Nanobody designs against a Caldisphaera metallopeptidase

The target is a metallopeptidase from Caldisphaera sp., possibly a single domain of it: MIKYQKDIKLENLVRCVILSLNMDYIKQDNVFIIRSFNTKTKAVARIYSIPSAIRYVMKIEPIYVIEIISEKFDKLTYDEKVKVIIHELLHIPIGFTGGLRPHGDKVNERIVNKLFKKINLENCIY

The starting nanobody, numbered sequentially along its chain: QVQLVESGGGSVQAGGSLRLSCAASGVSLSDNRMGWFRQAPGKQREFVAAINWIIDEDYYADSVKGRFTITRDNAKNTMYLQMDSLKPEDTAVYYCNARIFISMNNVRNYWGQGTQVTVSS

Predicted structure:
């Protein structure tokens, strides 16, 4: 059975990455970070949003959930963990609209590696 | 010491154009997020436009999108705001801002002195 759990240290790392990349368009109170256990997936992380039709009916703001697949993520080096986090954050569009940017020219390994080189890891303790 | 100096404000009739400049010292444009904010009399300071060199993105408030363009000259360490199709509601003091990440609990914002933009109908 899949188990979900909050992790304050992981949450702090994600928020530190947001700040260090100056992603001030991200409404951090509307981004939730959770761990999962016992998942059968090749993914290391996933990001979820709420479809716009549902948000309209329910009168809710855009939100995002970043799921960290614990069994895959915990095997990574610190640098690899930061790159996973950058990747998921890149799916959040400018304007914080509740959509997701697809993989492509704005969400890919090349961009993740470029941003990783710019980030100061000494300021993001996990 | 970080210093930001705005210039280029003035009075213009509706439909006109102005170009604001923000000269920076003590901070490099290429290492930070730089932006423009404005404050009309009796209102809170509001976001106008930003350019984030780290993620290579520029973004605008909805009220100015399509009319304002943010640009830079790295050699002069200067950011610009080209304001076209100006409206009376654009009347405000415009501030240059630098947002600098120091640590998780220490994000600093630096502000210039402001430059007045007045748009008459």
């Amino acid at each position: 059975m899949i188990k979900y759990q909050k992790d304050i240290k992981l949450e702090n790392l994600v928020r530190c990455v947001i700040l260090s990349l100056n992603m001030d368009y991200i409404k951090q109170d509307n981004v939730f970070i959770i761990r999962s256990f016992n998942t059968k997936t090749k993914a290391v992380a996933r990001i979820y949003s709420i479809p716009s039709a549902i948000r309209y009916v329910m009168k809710i703001e855009p939100i995002y959930v970043i799921e960290i697949i614990s069994e895959k993520f915990d095997k990574l080096t610190y640098d690899e963990k930061v790159k996973v986090i950058i990747h998921e954050l890149l799916h959040i569009p400018i304007g914080f609209t509740g959509g997701l940017r697809p993989h492509g020219d704005k969400v890919n390994e090349r961009i993740v590696n470029k941003l990783f080189k710019k980030i100061n890891l000494e300021n993001c303790i996990y | 010491q970080v210093q930001l100096v705005e210039s280029g404000g003035g009075s213009v009739q509706a439909g006109g154009s102005l170009r604001l400049s923000c000269a920076a010292s003590g901070v490099s444009l290429s290492d930070n997020r730089m932006g423009w904010f404005r404050q009309a009399p009796g209102k809170q300071r509001e976001f106008v436009a930003a350019i984030n060199w780290i993620i290579d993105e520029d973004y605008y408030a909805d009220s100015v999108k399509g009319r304002f363009t943010i640009t830079r000259d790295n050699a002069k360490n200067t950011m610009y705001l080209q304001m076209d199709s100006l409206k009376p509601e654009d009347t405000a003091v415009y501030y240059c801002n630098a947002r600098i990440f120091i640590s998780m609990n220490n994000v600093r914002n630096y502000w210039g002195q402001g430059t007045q933009v007045t748009v008459s109908s």

All structures and binding effects described here are predicted by computer, not measured in a laboratory.

How does the binder respond to Arg99Tyr with Met104Ile, both in CDR3? It is predicted to bind far worse than the starting design, the current lead. Arg99 hydrogen-bonds to target Asn22 through both backbone and side chain, while Met104 rests against target Arg15 and Cys16. The variant cannot be placed reliably on the target, so its new contacts are unknown, and neither substitution can be singled out.

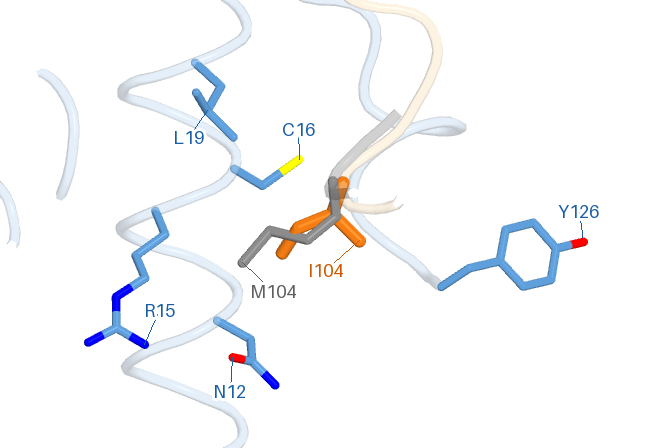
Met104Ile near target Arg15, Cys16 and Leu19, with the old side chain gray, the new one orange and target residues blue. These views use one predicted model apiece and draw its polar contacts as dashes; the text counts only contacts that most of the models share.

What does Ile55Leu do in CDR2? It underperforms the current lead in silico. Ile55 sits against a hydrophobic patch formed by target Met23, Tyr25 and Leu115. Leucine is similarly greasy but branches differently, and with no dependable model of this complex, the contacts do not explain the drop.

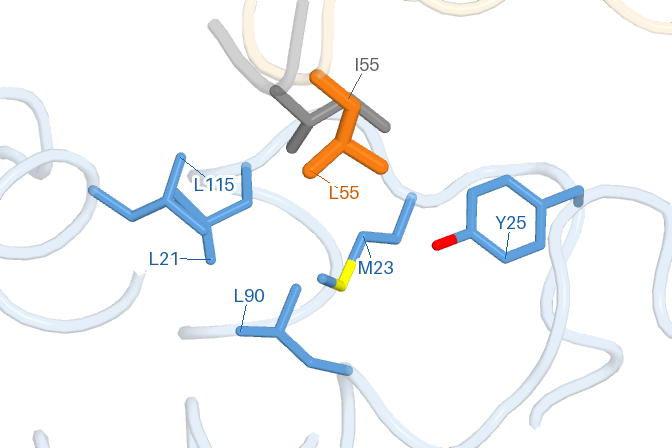
Ile55Leu near target Met23, Tyr25 and Leu115.

What about Phe101Glu with Met104Thr in CDR3? The pair is expected to reduce affinity sharply. Binder Phe101 lies against target Leu19, Ser20 and Asn123, close to where Met104 meets the same helix. Burying a charge beside a leucine could be costly, but the binding geometry is uncertain and the two effects are entangled.

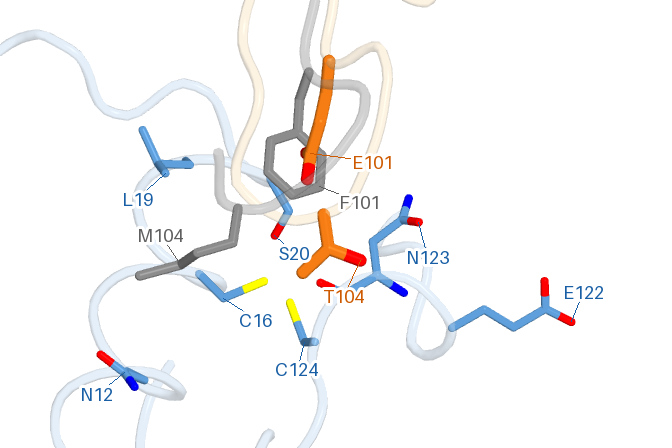
Phe101Glu and Met104Thr, laid onto the earlier design's pose, near target Cys16, Leu19, Ser20 and Asn123.

How does Tyr59Ser in CDR2 fare? The design is predicted to bind much worse. Tyr59 hydrogen-bonds to target Asp24 and leans on target Tyr25 and Ile94. No clear binding mode emerges for serine, which keeps a hydroxyl but probably lacks the reach and surface of the ring.

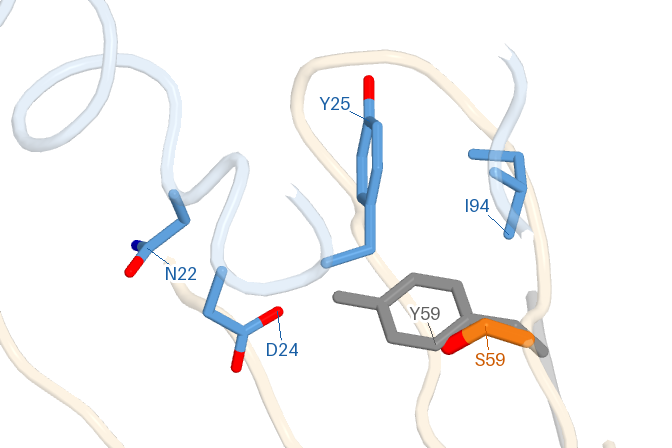
Tyr59Ser near target Asp24, Tyr25 and Ile94.

What follows from Asn52Gln, also in CDR2? It is expected to reduce affinity. Asn52 hydrogen-bonds to the target backbone at Leu21 and Asn22. The variant's placement is unresolved, but an extra methylene may push the amide out of register with those fixed partners.

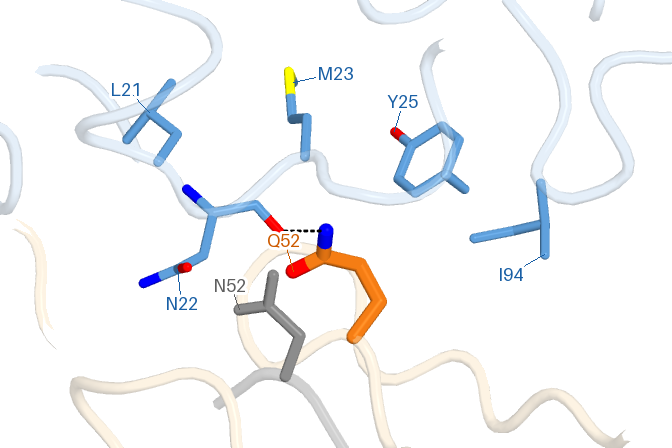
Asn52Gln near target Leu21 and Asn22.

How do Arg33Lys in CDR1 and Tyr59Asp perform together? They underperform badly in silico. Arg33 lies against target Asn22 and Asp24, forming a salt bridge with the latter. Lysine keeps the charge without the flat guanidinium group, while Asp59 removes the ring and may repel target Asp24. Either could contribute, and there is no trustworthy model to consult.

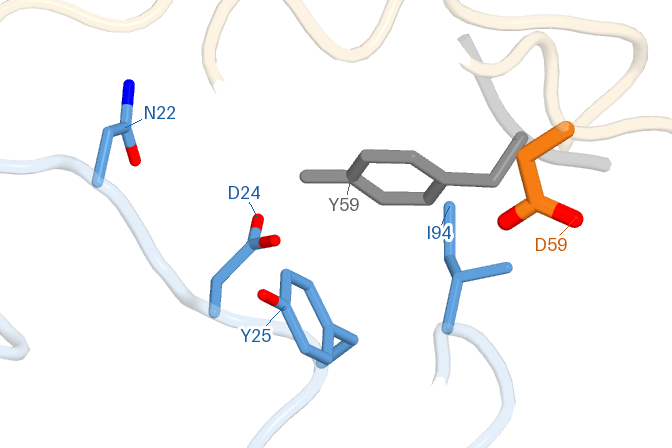
Tyr59Asp near target Asp24, Tyr25 and Ile94.

What happens with Ile54Arg in CDR2 plus Arg99Gln? Predicted binding is far worse. Binder Ile54 touches target Leu21 and Lys118, and its backbone hydrogen-bonds to that lysine. Arginine here might repel the lysine, while glutamine at 99 might disturb the bonding to target Asn22. Both ideas are tentative, since the variant finds no settled position.

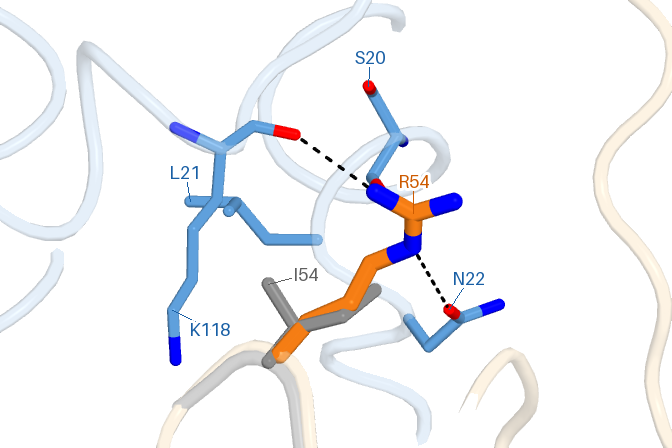
Ile54Arg near target Leu21 and Lys118.

What is the effect of Arg33Asn alone? The design underperforms the current lead in silico. Its contacts cannot be assigned, but a short, neutral asparagine cannot form the salt bridge to target Asp24, which plausibly accounts for the loss.

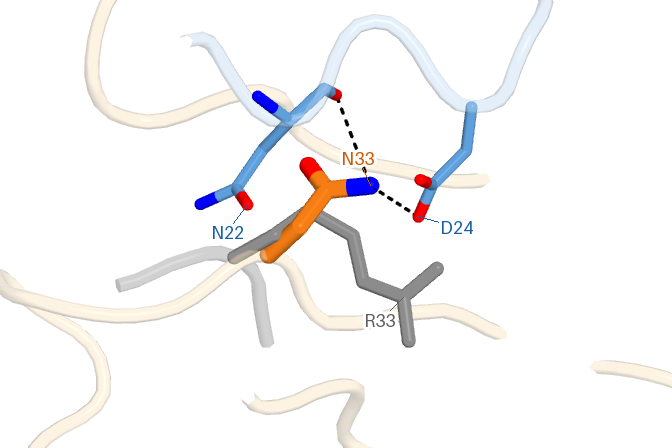
Arg33Asn near target Asn22 and Asp24.

Where does Leu29Ile in CDR1, combined with Ile54Val, leave the binder? It is predicted to bind much worse. Leu29 has no lasting contact with the target but may support its own loop, and valine at 54 offers target Leu21 less surface. The modelled complex is too uncertain to tell which matters.

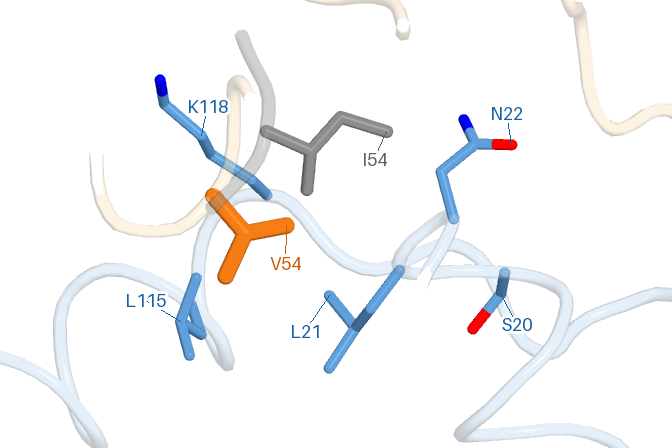
Ile54Val near target Leu21 and Lys118.

How does Arg99Ile do by itself? A large reduction in affinity is expected. The new arrangement is unclear, but isoleucine cannot replace arginine's side-chain hydrogen bond to target Asn22. This suggests that the polar spot needs a well-matched partner.

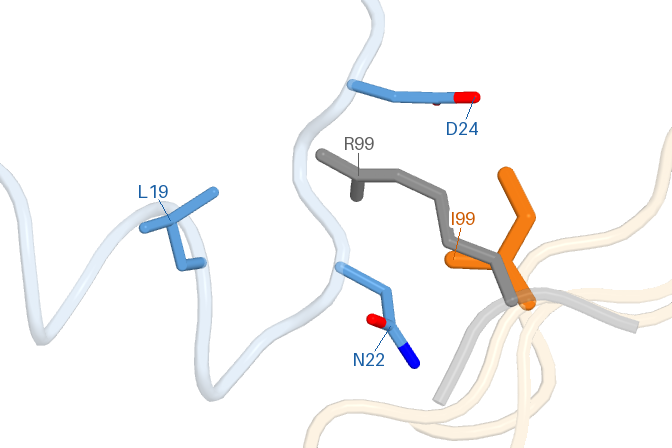
Arg99Ile near target Leu19, Asn22 and Asp24.

What does Tyr59Trp bring? It outperforms the starting design in silico and becomes the current lead. Tryptophan keeps the contacts with target Tyr25 and Ile94 but gives up the hydrogen bond to target Asp24, and binder Trp53 loses its backbone bond to target Lys118. Taken with the serine and aspartate designs, this suggests that broad aromatic surface matters more here than a hydroxyl.

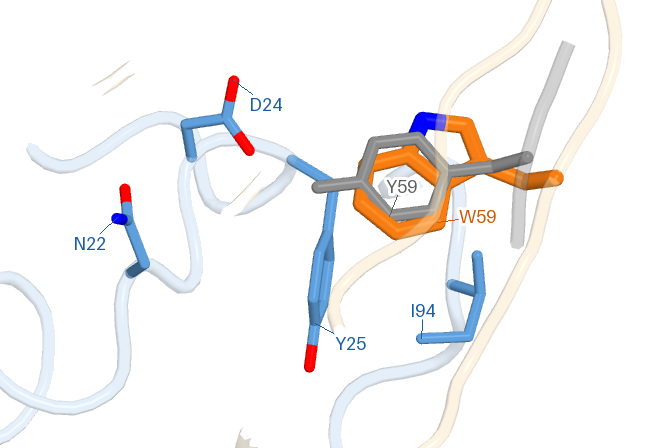
Tyr59Trp near target Asp24, Tyr25 and Ile94.

With Trp59 in place, what does Phe101Val do? It is expected to enhance affinity and is carried forward. Phenylalanine touches target Leu19 and Ser20, whereas valine keeps only Leu19, and binder Met104 parts from target Arg15. A compact hydrophobic group evidently suffices, though these lost contacts do not explain the gain.

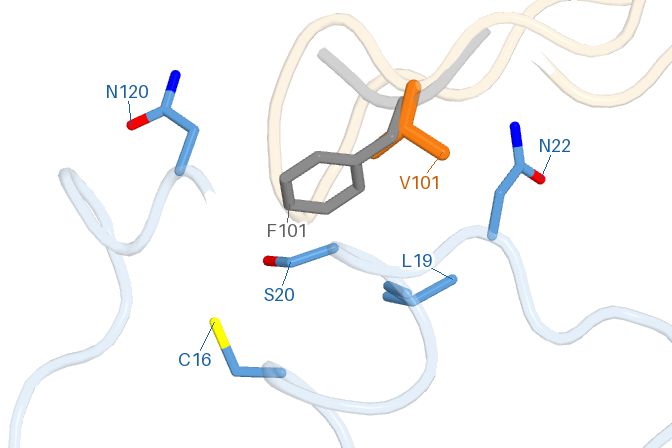
Phe101Val near target Leu19, Ser20 and Asn22.

How does the current lead respond to Asn52Asp? It is predicted to bind far worse, with no reliable placement on the target. Aspartate matches asparagine in size but cannot donate hydrogen bonds to backbone carbonyls around target Leu21 and Asn22. Alongside the glutamine result, this implies that both length and amide chemistry count.

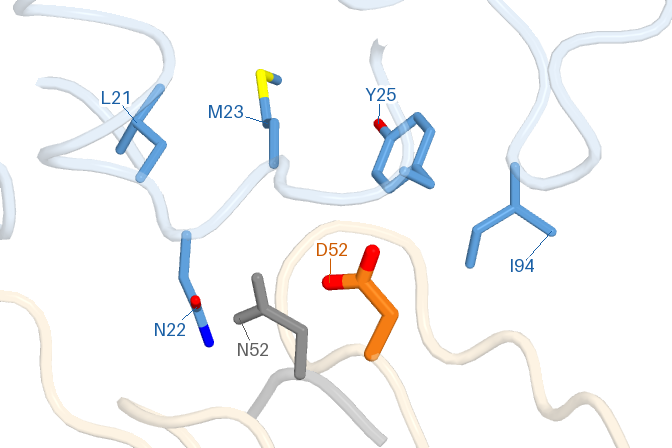
Asn52Asp near target Leu21 and Asn22.

What about Trp53Leu in CDR2? This design outperforms the current lead in silico and replaces it. Old and new side chains alike only graze target Lys118, so the contacts offer no explanation.

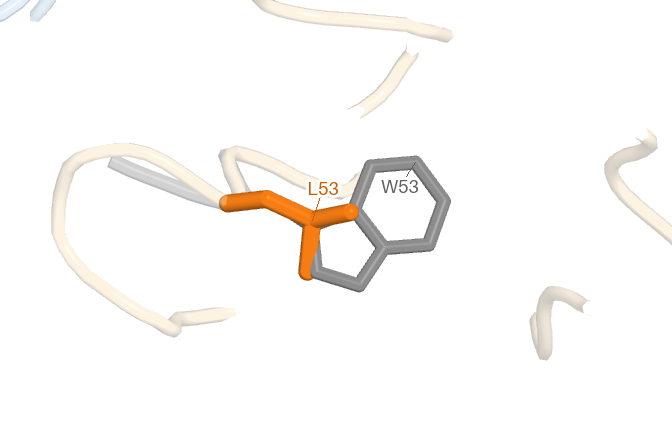
Trp53Leu, with no target residue close enough to be drawn.

How does Asp31Asn in CDR1 fare together with Ile55Leu? The design is predicted to bind better and becomes the current lead. Asp31 has no persistent target contact, while Asn31 brushes target Lys118. Leu55 keeps isoleucine's contacts with target Met23, Tyr25 and Leu115 but lets go of Leu21. Elsewhere, binder Val101 reaches target Asn22, and binder Glu57 loses a salt bridge to target Lys106. Ile55Leu alone underperformed in the starting design, so its effect may depend on the other substitutions, or Asn31 may supply the gain.

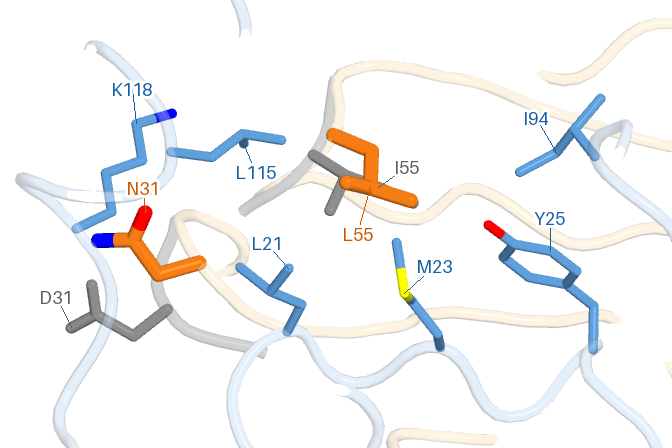
Asp31Asn and Ile55Leu near target Met23, Tyr25, Leu115 and Lys118.

What does Met104Thr do on its own? Predicted affinity is about the same, and the current lead stays. Threonine retains methionine's contacts with target Leu19 and Asn123 but not Cys16, and binder Val107 slips off Leu19. This tolerance casts suspicion on Phe101Glu in the earlier pairing, although the background differs.

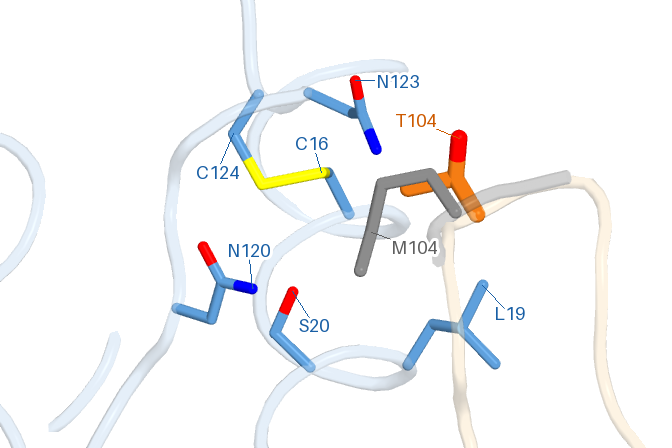
Met104Thr near target Cys16, Leu19 and Asn123.

And what is the effect of Val101Tyr? It performs on a par with the current lead in silico and is not kept. Tyrosine stays on target Leu19, trades Asn22 for Ser20 and hydrogen-bonds to the backbone of target Asn120. Binder Met104 picks up target Leu121, while binder Ile54 loses its backbone bond to target Lys118, so gains and losses may cancel.

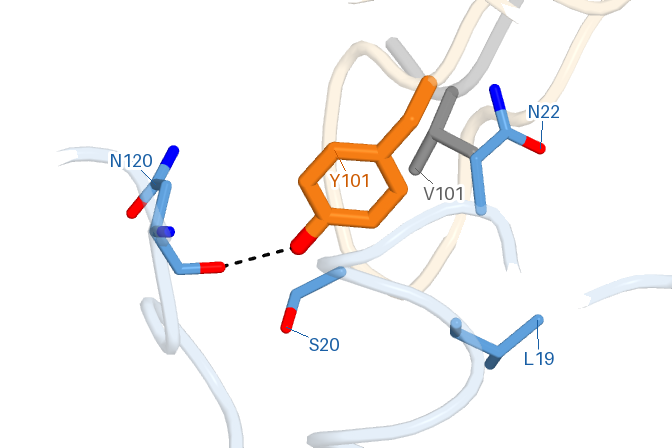
Val101Tyr near target Leu19, Ser20, Asn22 and Asn120.

The best design overall carries Asp31Asn, Trp53Leu, Ile55Leu, Tyr59Trp and Phe101Val. It is predicted to bind far better than the start, with a confidently modelled interface.

Its sequence is: QVQLVESGGGSVQAGGSLRLSCAASGVSLSNNRMGWFRQAPGKQREFVAAINLILDEDWYADSVKGRFTITRDNAKNTMYLQMDSLKPEDTAVYYCNARIVISMNNVRNYWGQGTQVTVSS

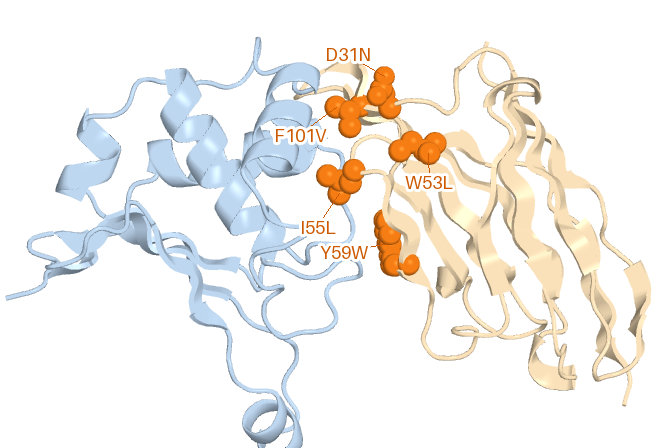
The whole final complex, with the target pale blue, the binder pale orange and side chains that differ from the start as orange spheres.

The predictions favor keeping a precise polar core against target residues 21 to 24. Binder Arg33 supplies the positive charge for Asp24, Asn52 a short amide for the backbone, and Arg99 hydrogen bonds for Asn22. Binder Glu57 pairs with target Arg101, though no design tests it.

Around that core, the models favor hydrophobic side chains on the binder: tryptophan at 59 against target Tyr25, Ile94 and Gly95, isoleucine at 54 against Leu21, and leucine or isoleucine at 55, depending on context, against Met23, Tyr25 and Leu115. Target Leu19 is covered by binder Val101, Met104 and Val107, with room for tyrosine at 101 or threonine at 104. At binder position 53, leucine is preferred to tryptophan.

The predictions argue against lengthening or charging Asn52, replacing either core arginine, or putting a small polar residue at 59. Changes at 54 and an acid at 101 also call for caution, although they appear only in paired substitutions.